Stepwise redesign of a minibinder against an EfeO-type cupredoxin-like domain

The target is an EfeO-type cupredoxin-like domain-containing protein from Euryarchaeota, and the binder is a designed minibinder.

Target sequence: MTPDTAAAQAARSVTINIVAVDMAFDTDTITVPAGAEVTINLDNQDDSVPHNVSFYTDSSAARAIFIGDLITGPDKVTQTFTAPAEPGTYFFQCDVHPFMSGAFIVE

Starting binder sequence: DYLQRKIAIFKEDAKTMKPKLIATYFKKMVVFFKEKHPDLFEEHKEELKALYEEAKKDDPEYFNDDSYLN

Predicted structure:
Amino acid sequence: MTPDTAAAQAARSVTINIVAVDMAFDTDTITVPAGAEVTINLDNQDDSVPHNVSFYTDSSAARAIFIGDLITGPDKVTQTFTAPAEPGTYFFQCDVHPFMSGAFIVE
Amino acid sequence: DYLQRKIAIFKEDAKTMKPKLIATYFKKMVVFFKEKHPDLFEEHKEELKALYEEAKKDDPEYFNDDSYLN
Repeated sequence: MTPDTAAAQAARSVTINIVAVDMAFDTDTITVPAGAEVTINLDNQDDSVPHNVSFYTDSSAARAIFIGDLITGPDKVTQTFTAPAEPGTYFFQCDVHPFMSGAFIVE
Repeated sequence: DYLQRKIAIFKEDAKTMKPKLIATYFKKMVVFFKEKHPDLFEEHKEELKALYEEAKKDDPEYFNDDSYLN
């Protein structure tokens, strides 16, 4: 194992498709590799309702990993960010509707 | 307070929403308040009941169970 070669091979891109409908996300868990380049495809199907997906270090939402754009449904947005390098369980939510949330698992 | 801000957002969002979605939203919001902020829920409980009764006047088909407000 060579760190440089492993880093080049482990420079992962993952695509997460998430739907917001009926004031809920279609999943309560998003799992990605540590340090991955994450592409989030948000499909907001709630007509006239603004939703986003933001990622935080924990459920207090005090420290942001990535703040997603707010979009008013029906609409879609694609956004990219880098996952934390440290494995762990983090948090995601809709910022305007925090009952729409789940675990952001980095492994 | 936090619940006041979320109630204000609900009221604004509800102006342009269809009745079934309004009812789903309201229930999920209240259940979340009870779970995560029970002291604030008790403080705002009468306001939430009043909002429920107003919505029921307009859409009794979708506002037909208030048990989650207790």

All structures here are computed models, and every change in binding reflects how a structure prediction model scored that variant's interface; nothing was measured in a laboratory.

The opening round made the change E46A in the third helix of the binder. Glu46 had no lasting contact with the target in the starting design, so the change swapped a charged side chain for a small, neutral one away from the modelled interface. It is predicted to boost binding, and E46A was carried forward as the current lead. Ala46 also touched nothing on the target. The one new contact was elsewhere, where binder Lys28 formed a side-chain hydrogen bond to the backbone of target Met23. Whether that bond accounts for the gain is unclear, since nothing at position 46 itself explains it.

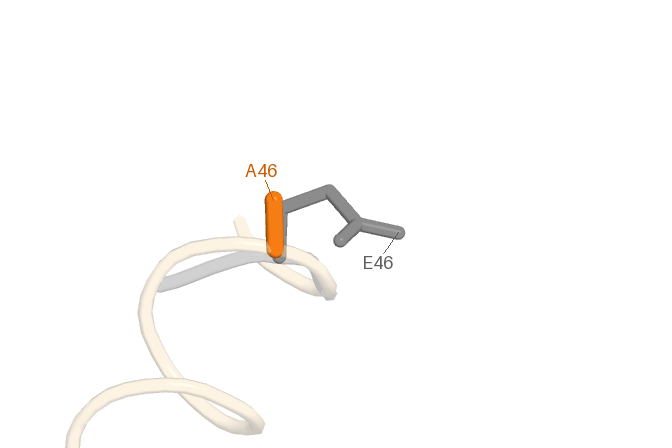
Close-up of E46A, with the old side chain in gray and the new one in orange; no target residue is close enough to be drawn. Here and below, any dashes link polar atoms that lie close in one sampled model; the discussion ignores those that don't recur across predictions.

The next round tested L21Y, in the second helix. In the current lead, Leu21 lay against target Asp22, Met23 and Asp46, offering a compact, greasy side chain to a mixed patch of the surface. The change is predicted to be severely damaging, and Leu21 was kept. The model did not place Tyr21 reliably, so its contacts cannot be described. A likely reason is size: tyrosine is much bulkier than leucine and may not fit in the same space.

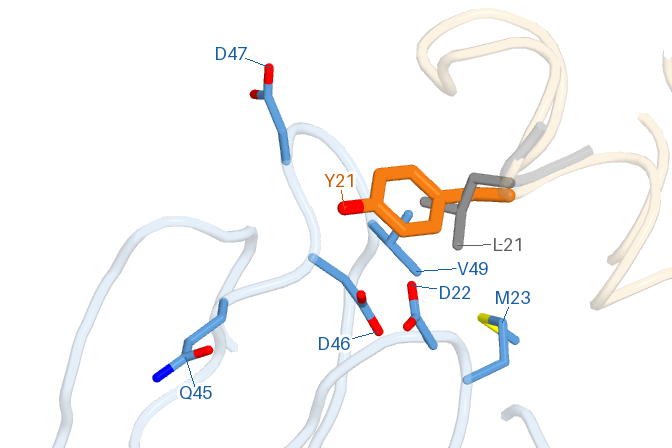
Close-up of L21Y with target residues Asp22, Met23, Gln45, Asp46, Asp47 and Val49.

F32W followed, further along the second helix. Phe32 contacted target Pro98 and Phe99 through its aromatic ring, and tryptophan offered a larger aromatic surface with a polar NH group. Predicted affinity fell, so Phe32 stayed. Trp32 still touched Pro98 and Phe99 and added a hydrogen bond to the backbone of Pro98. Elsewhere, binder Asp13 gained a hydrogen bond to target His97 and Met29 a contact with Phe99, while Lys6 lost its hydrogen bond to the backbone of Val96 and Leu21 its contact with Asp46. The extra bulk may have cost more through such shifts than it gained locally, though the contacts do not settle the matter.

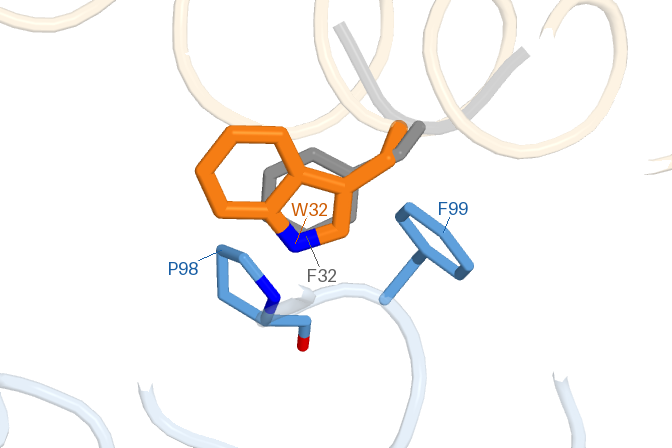
Close-up of F32W with target residues Pro98 and Phe99.

K28L was the change in the following round. Lys28, in the second helix, did two jobs in the current lead: its side chain hydrogen-bonded to the backbone of target Asp22 and Met23, and it also lay against Met23 and Phe99. Leucine could keep some of the greasy contact but none of the hydrogen bonding. The score gave a large predicted loss, and Lys28 was retained. No trustworthy position emerged for Leu28. The loss probably reflects the missing polar, positively charged end of lysine.

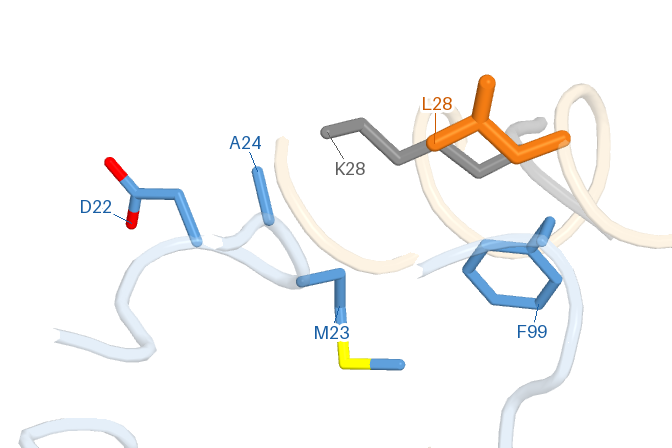
Close-up of K28L with target residues Asp22, Met23, Ala24 and Phe99.

The change K18E came next, in the loop between the first and second helices. Lys18 made no lasting contact with the target in the current lead, so this round reversed a charge at the edge of the interface. The variant was inferior by the score, and the lead did not change. Glu18 made no steady contact either. Since target Asp46 and Asp47 make this part of the surface acidic, a negative charge on the binder may be mildly repelled, but no direct contact shows it.

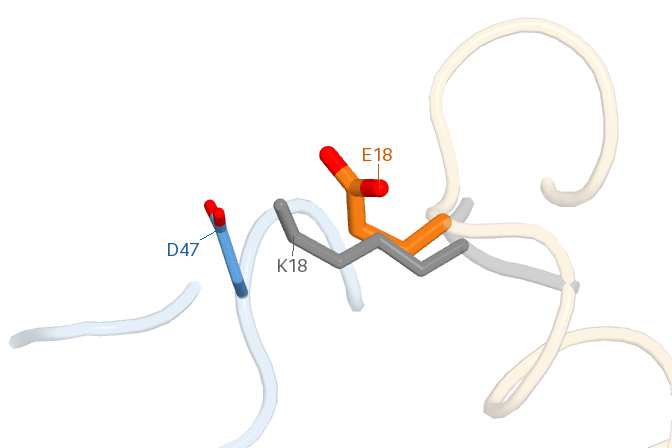
Close-up of K18E with target residue Asp47.

In the same loop, M17I replaced one hydrophobic residue with another. Met17 rested on target Val49, a contact between two nonpolar side chains. Isoleucine is also nonpolar, but it is shorter and branched close to the backbone. Binding is predicted to diminish sharply, and the current lead kept Met17. The model could not settle on a position for Ile17. Because both residues are hydrophobic, the difference more likely lies in the length and flexibility of methionine than in polarity.

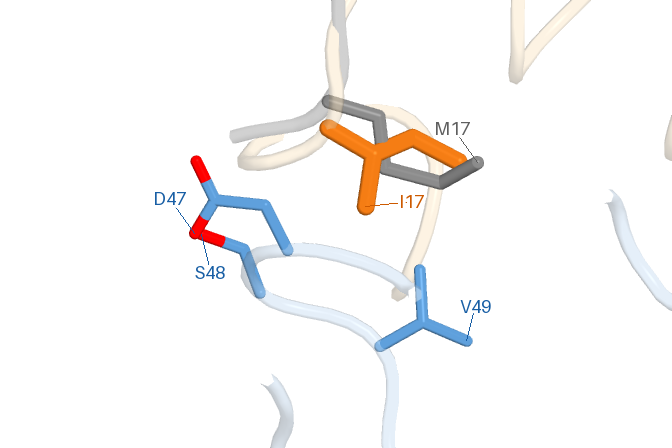
Close-up of M17I with target residues Asp47, Ser48 and Val49.

Position 32 was then revisited with F32L. Phe32 still contacted target Pro98 and Phe99, and leucine would keep the hydrophobic character while removing the aromatic ring. This brought a large predicted loss, so Phe32 remained. Leu32 had no dependable placement in the model. A leucine side chain is smaller and lacks a flat ring, which probably makes it a poorer partner for a proline and a phenylalanine.

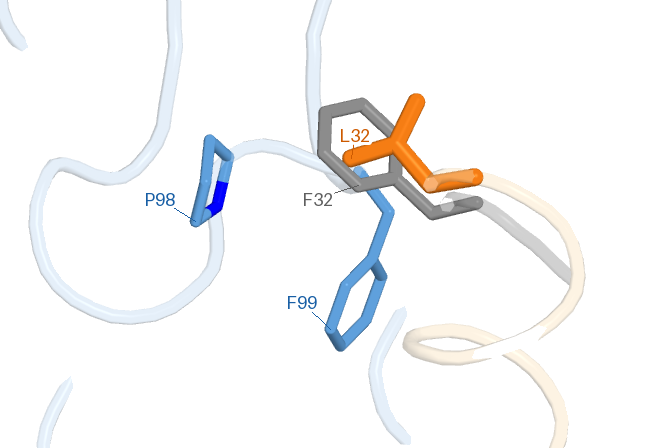
Close-up of F32L with target residues Pro98 and Phe99.

Y25E addressed the middle of the second helix. Tyr25 was among the busiest residues of the binder: it lay against target Met23, His97 and Phe99 and also hydrogen-bonded to His97. Glutamate would replace the aromatic ring with a shorter, negatively charged chain. The change is predicted to be highly damaging, and Tyr25 stayed in the current lead. Glu25 was not confidently positioned. Placing a charge where the target offers largely hydrophobic and aromatic side chains, while giving up the ring, is a plausible cause.

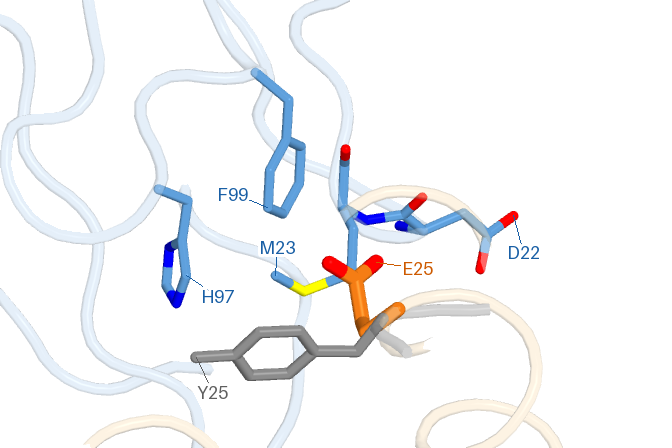
Close-up of Y25E, the variant laid onto the earlier design's pose, with target residues Asp22, Met23, His97 and Phe99.

The subsequent round returned to position 28 with K28I. As before, Lys28 hydrogen-bonded to the backbone of target Asp22 and Met23 and touched the side chains of Met23 and Phe99. Isoleucine is hydrophobic like leucine, but branched nearer the backbone. Predicted affinity dropped steeply, and lysine was kept. The model offered no clear placement for Ile28. With two different hydrophobic residues both strongly disfavored here, the likeliest common factor is the loss of lysine's polar, charged end.

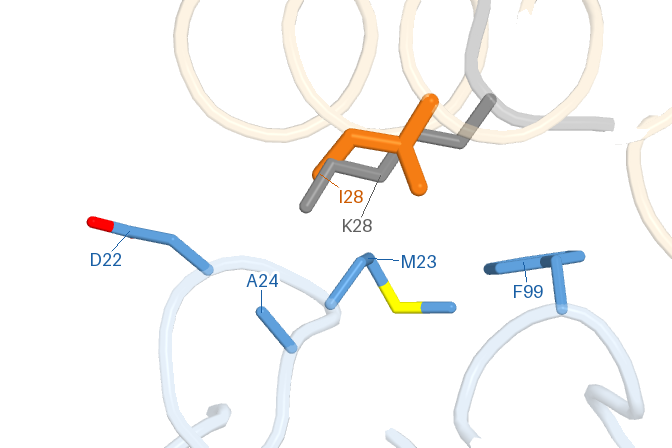
Close-up of K28I with target residues Asp22, Met23, Ala24 and Phe99.

F32Y made a finer change to the residue facing Pro98 and Phe99 of the target. Tyrosine keeps the ring of Phe32 and adds one hydroxyl group. The variant was inferior by the score, though not drastically so, and Phe32 was retained. Tyr32 kept contact with both Pro98 and Phe99, while binder Lys28 lost its hydrogen bond to the backbone of Met23. The added polar group may be unwelcome beside these nonpolar side chains, and the lost bond may also have contributed.

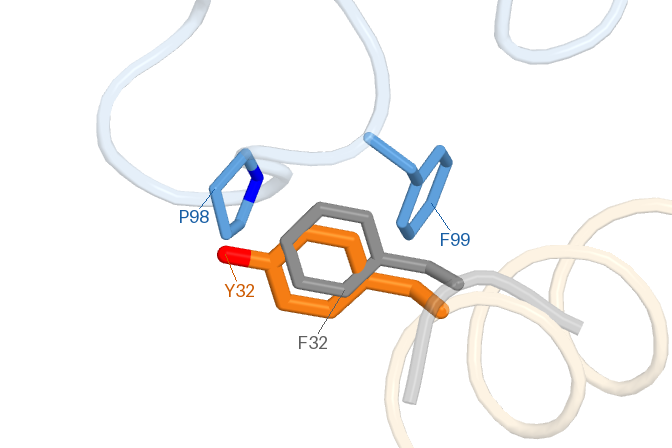
Close-up of F32Y with target residues Pro98 and Phe99.

With Y25L, the aromatic residue contacting target Met23, His97 and Phe99 was exchanged for a hydrophobic residue without a ring or hydroxyl. This tested whether greasiness alone could replace Tyr25, including its hydrogen bond to His97. A large predicted loss resulted, and the current lead was unchanged. Leu25 could not be placed with confidence. Like glutamate, leucine lacks both the ring and the hydroxyl, so the loss of either or both could explain the result.

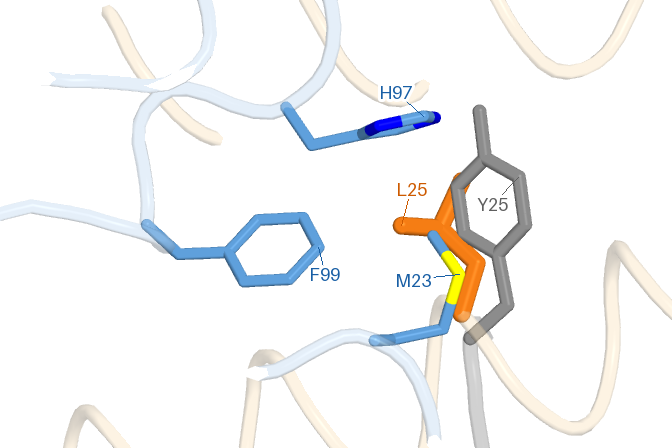
Close-up of Y25L with target residues Met23, His97 and Phe99.

L21M gave position 21 a side chain that was still hydrophobic but longer and more flexible. Leu21 was in contact with target Asp22, Met23 and Asp46, as in the earlier test of this position. The change is predicted to weaken binding, by less than tyrosine did, so Leu21 stayed. The pose of Met21 was too uncertain to interpret. One reading is that the space here suits the compact shape of leucine better than a longer chain.

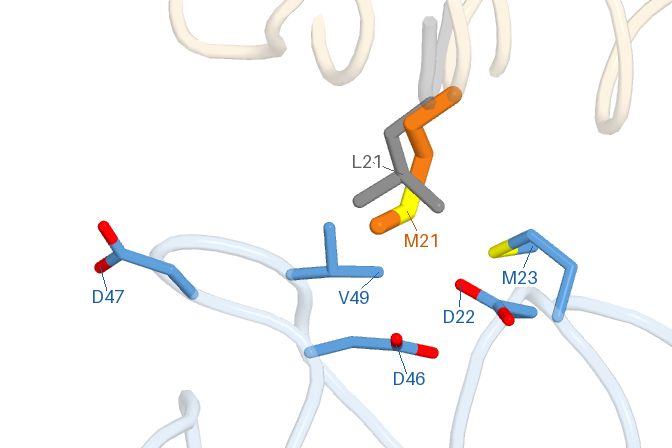
Close-up of L21M with target residues Asp22, Met23, Asp46, Asp47 and Val49.

T24N was introduced one residue before Tyr25, in the second helix. Thr24 touched target Met23, and its small side chain carries both a methyl and a hydroxyl group. Asparagine is somewhat larger and more polar. By the score this was a disadvantage, and Thr24 was kept. Asn24 had no reliable placement. Its polar amide is probably a poorer neighbor for the nonpolar side chain of Met23 than the methyl group of threonine.

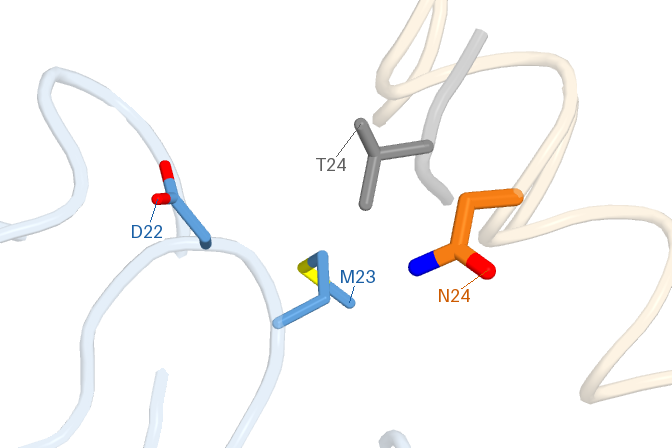
Close-up of T24N with target residues Asp22 and Met23.

K6N moved to the first helix. Lys6 reached the target with a side-chain hydrogen bond to the backbone of Asp95 and Val96, and it also lay against Pro98. Asparagine is shorter and uncharged, though still polar. The change is predicted to be advantageous, and K6N joined E46A in the current lead. Asn6 kept the contact with Pro98 but not the hydrogen bonds. Elsewhere, binder Tyr2 now touched Pro98, and the backbone of Thr16 formed a hydrogen bond to target Ser48. These new contacts may have made up for those lost, but that is only a possibility.

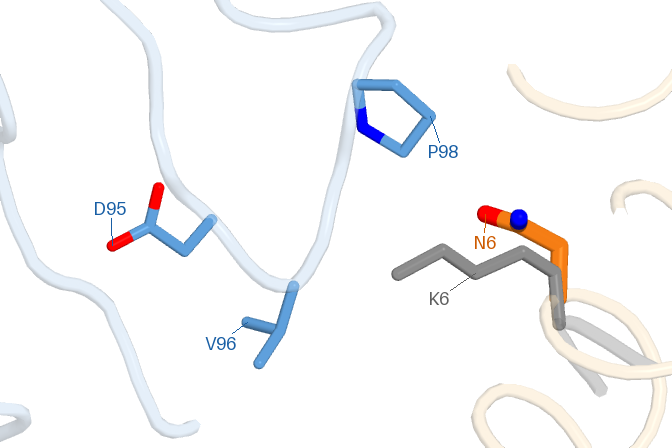
Close-up of K6N with target residues Asp95, Val96 and Pro98.

On this updated lead, F32M tried a flexible, unbranched hydrophobic side chain in place of Phe32, which still contacted target Pro98 and Phe99. The outcome was a large predicted loss, and phenylalanine held its place. Met32 did touch both Pro98 and Phe99. However, Tyr2 and Asn6 of the binder lost their contacts with Pro98, and Lys28 lost its hydrogen bond to the backbone of Asp22. As with leucine, the missing aromatic ring is the likeliest reason.

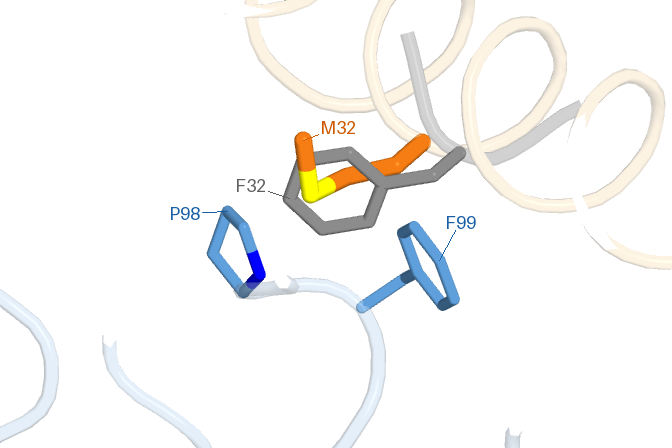
Close-up of F32M with target residues Pro98 and Phe99.

M29E placed a negative charge in the second helix, where Met29 made only marginal contact with target Phe99. Because the original residue contributed so little direct contact, the round asked how much the character of this position mattered. Predicted binding fell heavily, and Met29 was kept. No confident position was found for Glu29. A charged group near the aromatic side chain of Phe99 is probably unfavorable, although the slight original contact does not fully account for so large a drop.

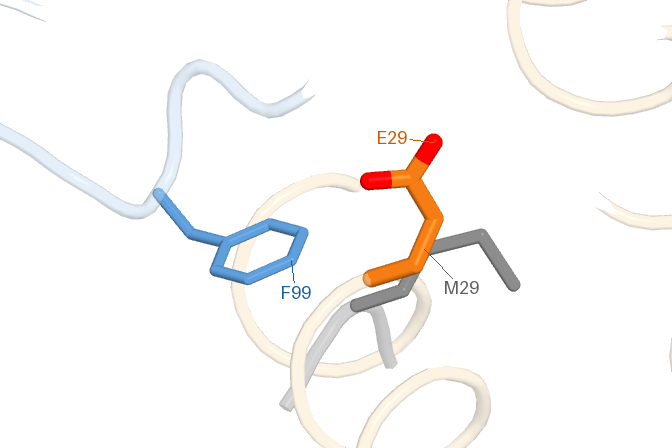
Close-up of M29E with target residue Phe99.

D13L changed a charged residue in the first helix to a hydrophobic one. In the current lead, Asp13 formed a hydrogen bond to target His97, which leucine cannot make. The variant was far superior by the score, and D13L was carried forward alongside E46A and K6N. Leu13 gave up the hydrogen bond and lay against target Pro50 instead. The likely reason is that a nonpolar side chain suits this proline better than a charged one, and that this outweighed the lost bond.

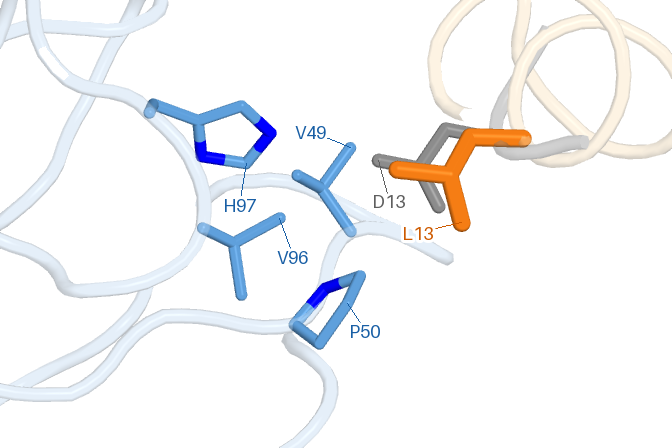
Close-up of D13L with target residues Val49, Pro50, Val96 and His97.

F32W was then tried again, this time on the lead carrying Leu13. Phe32 still contacted target Pro98 and Phe99, so the local exchange was the same as before, but its surroundings in the binder had changed. This time the change is predicted to be tolerated, with essentially no difference in binding, and Phe32 was kept. Trp32 touched the same two target residues. Binder Lys18, which had a salt bridge with target Asp47 in the current lead, lost it. Why tryptophan fared better here than earlier cannot be read from the contacts.

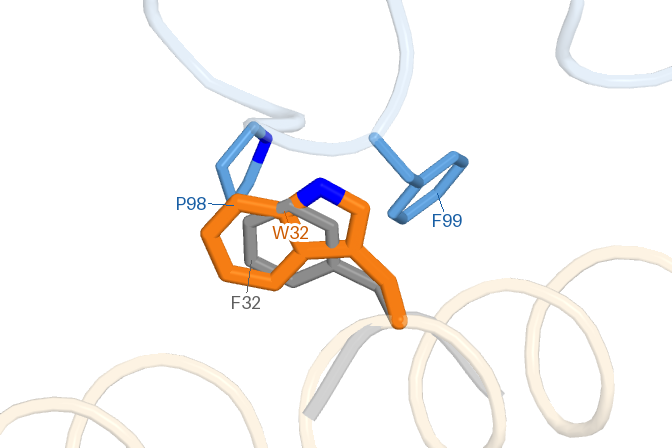
Close-up of F32W on the later lead, with target residues Pro98 and Phe99.

The best design overall therefore carries E46A, K6N and D13L, and its predicted binding is far stronger than that of the starting design.

Final binder sequence: DYLQRNIAIFKELAKTMKPKLIATYFKKMVVFFKEKHPDLFEEHKAELKALYEEAKKDDPEYFNDDSYLN

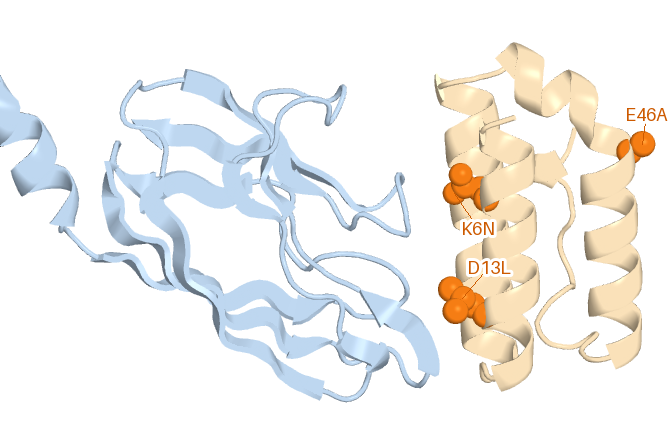
The whole final complex, with the target in pale blue, the binder in pale orange, and the side chains that differ from the start as orange spheres.

Taken together, the predictions favor a binder whose second helix supplies most of the contact. Position 25 should remain tyrosine, which meets target Met23, His97 and Phe99; neither a charged nor a plain hydrophobic replacement sufficed. Position 28 needs lysine, whose side chain hydrogen-bonds to the backbone of Asp22 and Met23, and leucine and isoleucine should be avoided. Position 32 calls for an aromatic residue against Pro98 and Phe99: phenylalanine was never surpassed, tryptophan matched it only in the later lead, tyrosine was weaker, and leucine and methionine were much worse. Leucine is favored at position 21, and threonine over asparagine at position 24.

In the first helix and the loop after it, the predictions favor a hydrophobic residue at position 13, beside Pro50, and methionine rather than isoleucine at position 17, beside Val49. Asparagine is preferred to lysine at position 6, for reasons that remain uncertain. Lysine suits position 18, near the acidic Asp47, better than glutamate. Negative charge is also best avoided at positions 25 and 29, close to Phe99. Finally, the gain from E46A shows that a residue without target contact can still affect the prediction, but the contacts do not reveal how.